A Helical Minibinder Against a Sensory Box Histidine Kinase/Response Regulator

A binder that lies against a protein helix has to cover exposed nonpolar side chains while finding partners for the polar groups among them. The site considered here, on a sensory box histidine kinase/response regulator from Mameliella, poses this problem. One target helix presents proline, phenylalanine, alanine, leucine and methionine alongside a threonine and two acidic residues. Beside it lie the start of another helix and several loop residues, where glycines leave the backbone accessible.

The target sequence is: MESSVHLTDATKILVIEDNGPFLAALADTLEMIGYAVEQLSDPARALNRVASAPGFDILVIDLHLGASLSGTEVAQAARQSAPDLPVIFLTGGQTDGPPPTLASSELVMKTDGPMALRDALDRASAALAD

The starting binder, 69 residues long, is: HITEEEVEELFLAHKEAVRKYRKLVKKIEAGEATEEEVKEAERLFIIALKLFIMYSNAFAQLEEQLRQQ

Predicted structure:
Amino acid sequence: MESSVHLTDATKILVIEDNGPFLAALADTLEMIGYAVEQLSDPARALNRVASAPGFDILVIDLHLGASLSGTEVAQAARQSAPDLPVIFLTGGQTDGPPPTLASSELVMKTDGPMALRDALDRASAALAD
Amino acid sequence: HITEEEVEELFLAHKEAVRKYRKLVKKIEAGEATEEEVKEAERLFIIALKLFIMYSNAFAQLEEQLRQQ
Repeated sequence: MESSVHLTDATKILVIEDNGPFLAALADTLEMIGYAVEQLSDPARALNRVASAPGFDILVIDLHLGASLSGTEVAQAARQSAPDLPVIFLTGGQTDGPPPTLASSELVMKTDGPMALRDALDRASAALAD
Repeated sequence: HITEEEVEELFLAHKEAVRKYRKLVKKIEAGEATEEEVKEAERLFIIALKLFIMYSNAFAQLEEQLRQQ
């Protein structure tokens, strides 16, 4: 268990995903690895949440948040308040690479599993240590 | 290909593995776990990760099937 996460202070991840069961499973898995997780399942609240006072260190967000909002739009809004915020996008589809206009972001396929996500989170956590 | 029932089975299996793992972690943190219970927690951690991979793959496959309809 000690081998899974060695972040000395619990790094807090805001996870935005509109499918409740998947969000719960992802949050449980990230908590097992050692992260603190804030879950947000309602896309209508996403822009306001990321614009308000911080309280998280990394954004993990589904590229597809229903018909009216993309994860890229939410991440861009978050970066206005936190320009160095690490962002990891999740996708389940065959989507071309990450958005070219969002530097220091990664795209992880849901089919790549938690090891790919953990590797991305390790890189994001290292960036925070700067 | 994949059915909603199959995806739900994986979700529930993952949830159960996490529940068992967390129960043992609480014993470990309290200093009450046996060596065997520590090893079981390590096994459950790996099982829960593997189940999440399987669930995430199945969930993504189901989403794709529904978008093609």

Every structure and outcome described here is a computed prediction, and none is a laboratory measurement.

The binder meets the site with two helices. On the first, F11 rests on target P21 and A25, H14 hydrogen bonds to target T29, V18 and Y21 touch target M32, and R22 pairs with target D28 and E31. On the second, F45 and A48 also reach target M32, F52 and Y55 lie against target F22 and its neighbors, and the stretch from I53 to E63 runs past target P114, T111, K110, G92 and N19. Each candidate is made from the parent, meaning the best design so far, and is compared with it.

The binder with F59->L is predicted to outbind its parent. On the second helix, F59 lies against target N19 and F22, whereas leucine keeps only the contact with F22. The salt bridge from binder E63 to target K110 also disappears. A smaller, more flexible side chain may settle more easily beside the target's ring, but the contacts show only losses and do not explain the gain. L59 is carried forward.

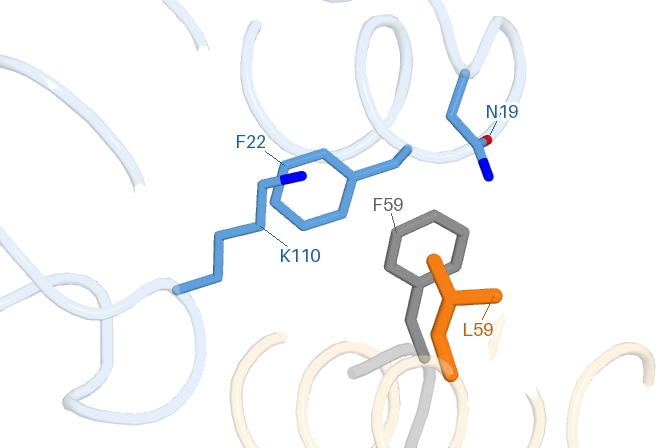
F59->L beside target N19, F22 and K110, with the old side chain in gray, the new one in orange and target residues in blue. In every panel, a dashed line is a polar contact in that particular model; the text follows the consensus of the predictions, so the two can differ.

Y21->H, on the first helix, is probably a neutral change. Histidine lies on target M32 as tyrosine does, although binder V18 loses its contact with that methionine and binder N57 its contact with target T111. Methionine packs readily against aromatic rings, and either ring appears adequate here. The parent keeps Y21.

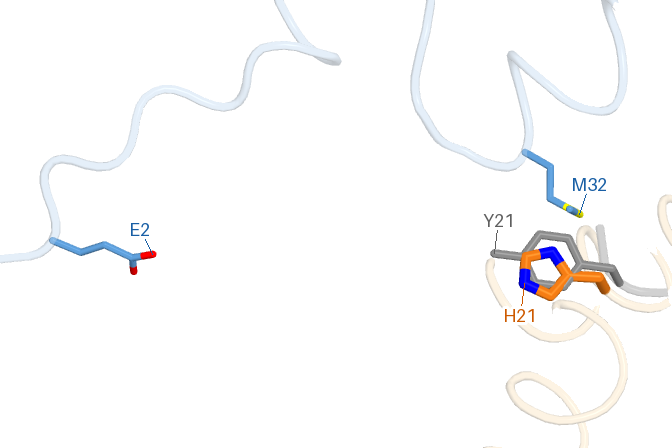
Y21->H with target E2 and M32.

The A60->V candidate's modelled grip on the target is tighter than the parent's. In the parent, the alanine methyl only grazes target G92 and T111. Valine reaches both and adds target K110. Its two extra methyl groups plausibly fill space that alanine leaves open, since glycine allows a close approach and lysine and threonine both offer carbon to pack against. V60 joins L59 in the new parent.

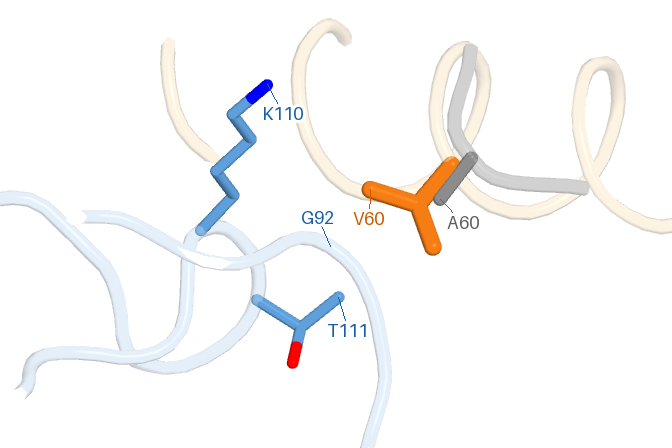
A60->V among target G92, K110 and T111.

For I28->R, the binding outlook is likely neutral. Neither isoleucine nor arginine at this position in the first helix makes a lasting contact with the target. Even a switch from hydrocarbon to positive charge seems to matter little without a partner across the interface, and I28 stays.

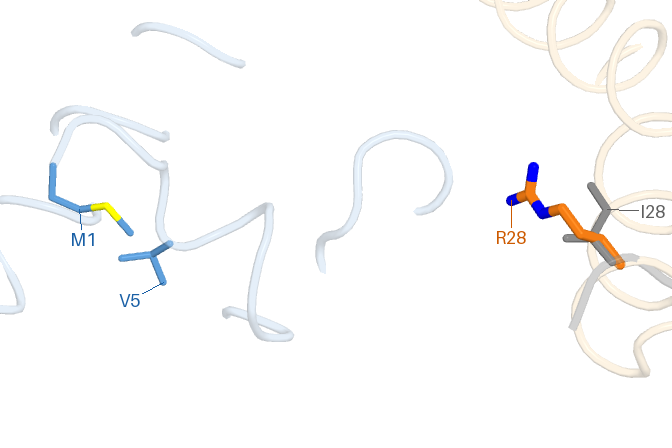
I28->R with target M1 and V5.

N57->K is predicted to make little difference. Both side chains rest on target T111 from the second helix, and lysine forms no salt bridge. The hydrogen bond from binder S56 to the backbone of target K110 is lost without an evident penalty. The contact with T111 apparently does not depend on the asparagine amide, but the substitution brings no advantage and is not kept.

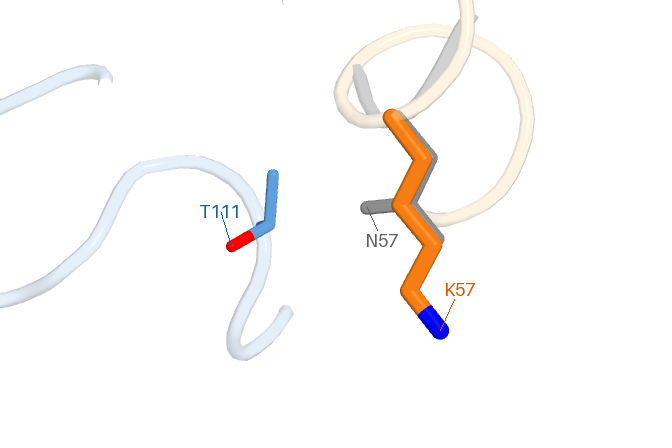
N57->K next to target T111.

In the F52->N candidate, the computed association with the target is far weaker than in the parent. The phenylalanine, in the middle of the second helix, touches target F22, A25, L26, T29 and P114, spanning both helices of the site. With asparagine the binder adopts a different pose, in which residue 52 lies on target M115 and hydrogen bonds to target R118 through both side chain and backbone. A small polar amide is poorly suited to covering a broad nonpolar patch, and the new bonds evidently do not compensate. The parent retains F52.

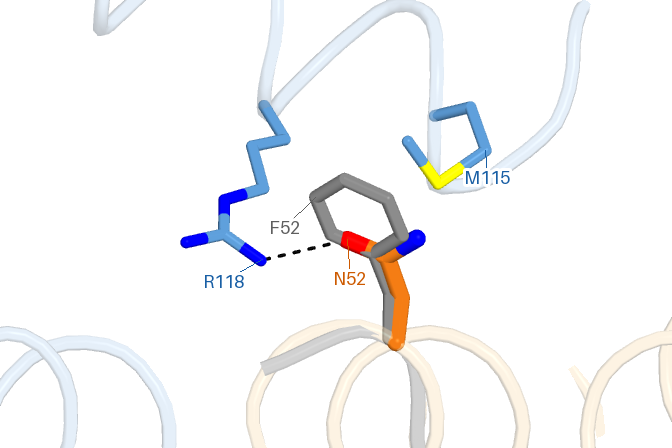
F52->N with target M115 and R118, the old binder laid onto the new pose.

The binder with E29->Q is expected to match its parent. This position in the first helix has no steady hold on the target as either acid or amide, so removing the charge breaks no pairing across the interface. E29 remains.

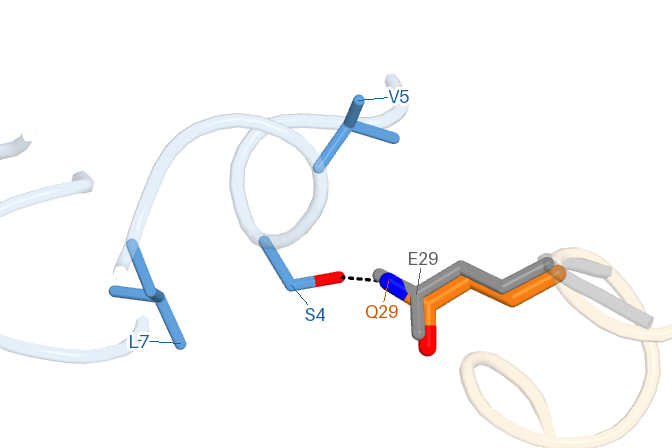
E29->Q with target S4, V5 and L7.

E42->A probably leaves binding unchanged. The glutamate belongs to the second helix, but neither it nor the alanine engages the target consistently. Alanine generally favors helical structure, yet any such benefit is not apparent here, and the parent keeps E42.

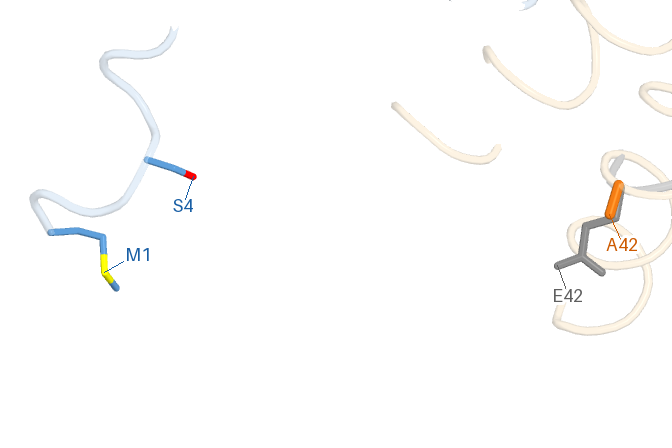
E42->A with target M1 and S4.

A candidate combining H14->M, I53->K and S56->L has a far looser predicted grip than the parent. No reliable pose emerges, so only the old contacts can be described. H14 lies on target A25 and hydrogen bonds to T29, I53 rests on target G113 and P114, and S56 bonds to the backbone of target K110. Methionine and leucine cannot reproduce those hydrogen bonds, leucine may crowd the space that serine occupies, and lysine brings charge to a nonpolar contact. Any of these could contribute, and the effects cannot be separated. None of the three is kept.

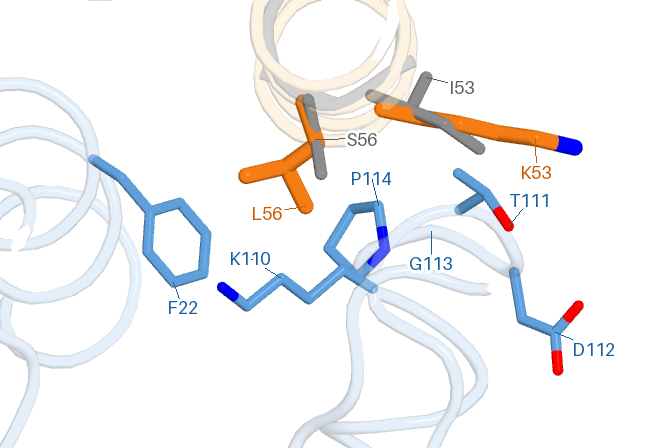
I53->K and S56->L with target F22, K110, T111, D112, G113 and P114.

With I28->M, the forecast is for binding much like the parent's. Methionine is longer and more flexible than isoleucine but finds no persistent contact with the target. Together with the arginine result, this suggests that binder position 28 lies outside the working interface. The isoleucine is retained.

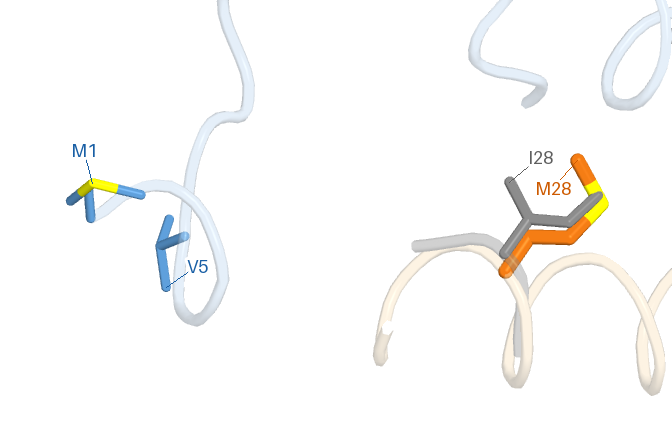
I28->M with target M1 and V5.

R22->K brings no predicted gain or loss. Arginine on the binder's first helix forms salt bridges with target D28 and E31, and lysine preserves both. The acidic pair seems equally satisfied by a guanidinium or an ammonium group on a long side chain. R22 stays in the parent.

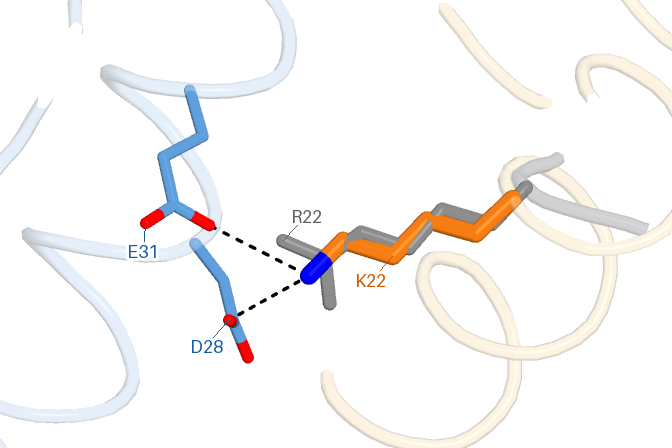
R22->K facing target D28 and E31.

In the F11->Y candidate, the modelled association is about as strong as in the parent. Both rings lie across target P21 and A25, small nonpolar residues that suit a flat aromatic face. The added hydroxyl finds no hydrogen bond partner on the target and appears neither to help nor to interfere. F11 is kept.

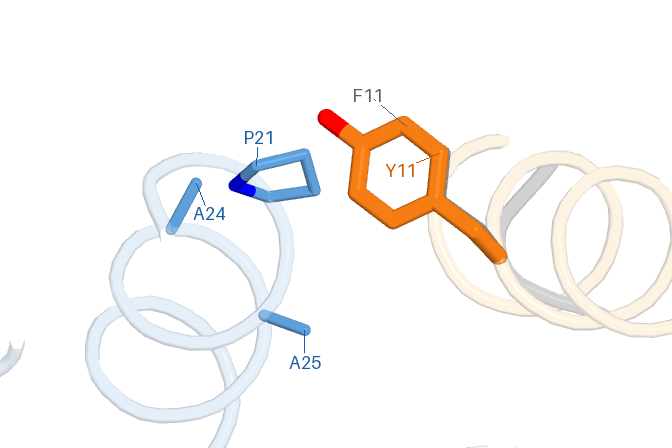
F11->Y with target P21, A24 and A25.

The binder with Y21->W, I53->R and L59->H is predicted to outperform its parent. Tryptophan continues the contact with target M32 using a larger ring. Arginine keeps the isoleucine's contact with target G113 but gives up P114. Histidine holds target F22, as leucine does, and regains target N19. Elsewhere, binder S56 loses its hydrogen bond to the backbone of target K110. A broader surface for the methionine could be useful, as could a polar ring between an amide and a phenyl group, but the gain belongs to the combination. All three substitutions pass into the new parent.

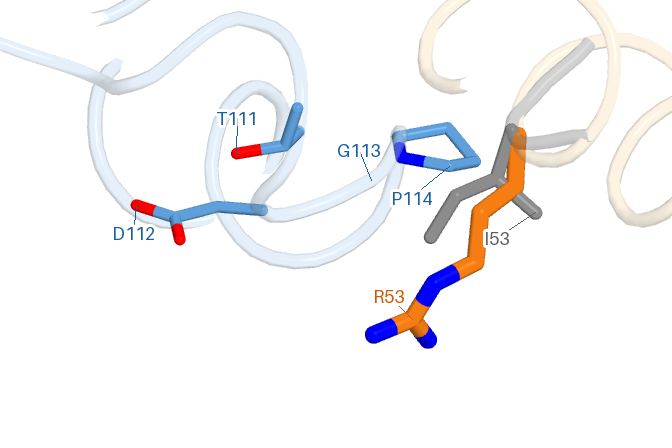
I53->R with target T111, D112, G113 and P114.

R22->K, made in this new parent, is again probably neutral. Lysine takes over the salt bridges to target D28 and E31. The same result in two backgrounds supports the view that the two basic residues are interchangeable here, and the arginine remains.

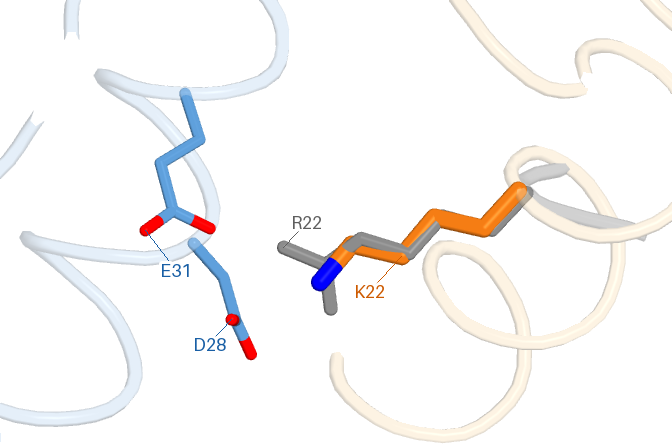
R22->K in the new parent, with target D28 and E31.

The R53->T candidate's computed grip is no tighter or looser than the parent's. Arginine lies on target G113, while the short threonine only brushes G113 and P114. The hydrogen bond from binder S56 to the backbone of target K110 returns. The two changes might offset each other, or neither may count for much. In either case arginine is not specifically required, which suggests that the preceding gain owes more to W21, H59 or both. R53 stays.

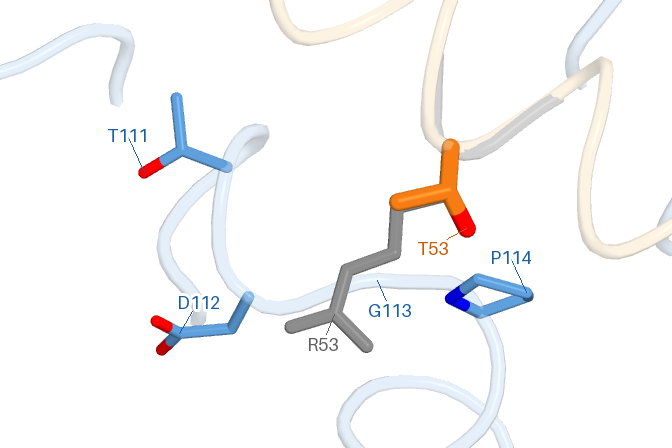
R53->T with target T111, D112, G113 and P114.

For Y55->H, the predicted binding outlook is strongly negative. From the second helix, tyrosine packs against target F22 and A25 and hydrogen bonds to the backbone of F22. With histidine, the binder has no dependable pose. The shorter, more polar ring probably can neither reach the same backbone group nor cover the same surface, though this substitution cannot show which loss matters more. The parent keeps Y55.

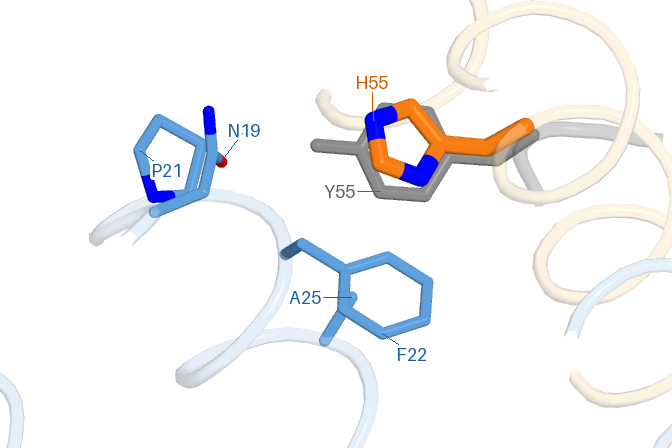
Y55->H with target N19, P21, F22 and A25, the candidate laid onto the earlier design's pose.

F52->L is predicted to impair binding severely. The parent's ring spans target F22, A25, L26, T29 and P114, and with leucine no convincing arrangement of the complex is found. Because leucine is itself hydrophobic, polarity alone is an insufficient account of what this position rejects. The results with leucine and asparagine together point to a need for the size and flat shape of the ring. F52 is retained.

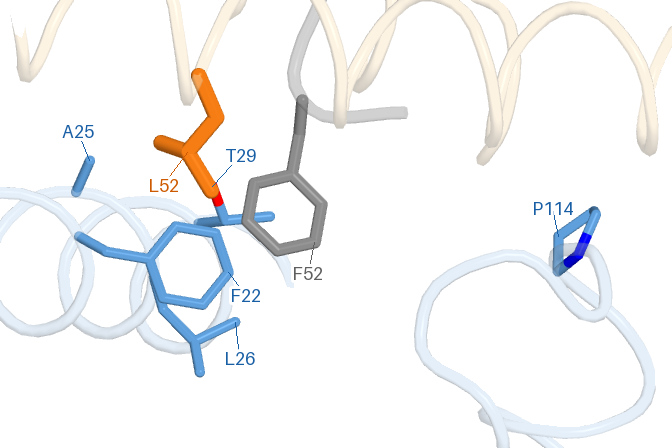
F52->L among target F22, A25, L26, T29 and P114.

The best design overall carries Y21->W, I53->R, F59->H (by way of leucine) and A60->V. It is predicted to bind far better than the starting binder, with a confidently modelled interface.

Its sequence is: HITEEEVEELFLAHKEAVRKWRKLVKKIEAGEATEEEVKEAERLFIIALKLFRMYSNAHVQLEEQLRQQ

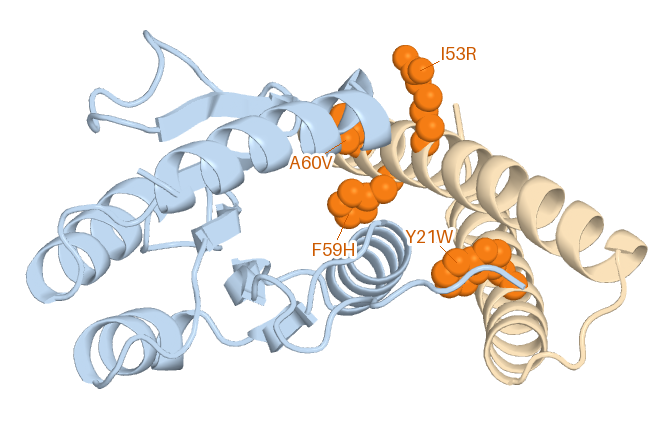
The whole final complex, with the target in pale blue, the binder in pale orange and side chains that differ from the start as orange spheres.

For this target, the predictions favor an interface built on two aromatic binder residues: phenylalanine at 52, covering the patch from target F22 to P114, and tyrosine at 55, packing on target F22 and bonding to its backbone. Around them, they favor valine over alanine at 60, against target G92, K110 and T111. Tryptophan at 21, on target M32, and histidine at 59, beside target N19 and F22, are favored as part of a combination. Binder position 22 serves the target's D28 and E31 with either arginine or lysine, and position 11 covers target P21 and A25 with either phenylalanine or tyrosine.

The predictions leave latitude at binder positions 53 and 57 and show no benefit from the changes at 28, 29 and 42, which make no steady contact. They argue against smaller side chains at 52 or 55, even a hydrophobic or aromatic one, and against introducing methionine at 14, lysine at 53 and leucine at 56 together. The cautious course is to keep H14 and S56, preserve the two central rings, and seek better packing around them.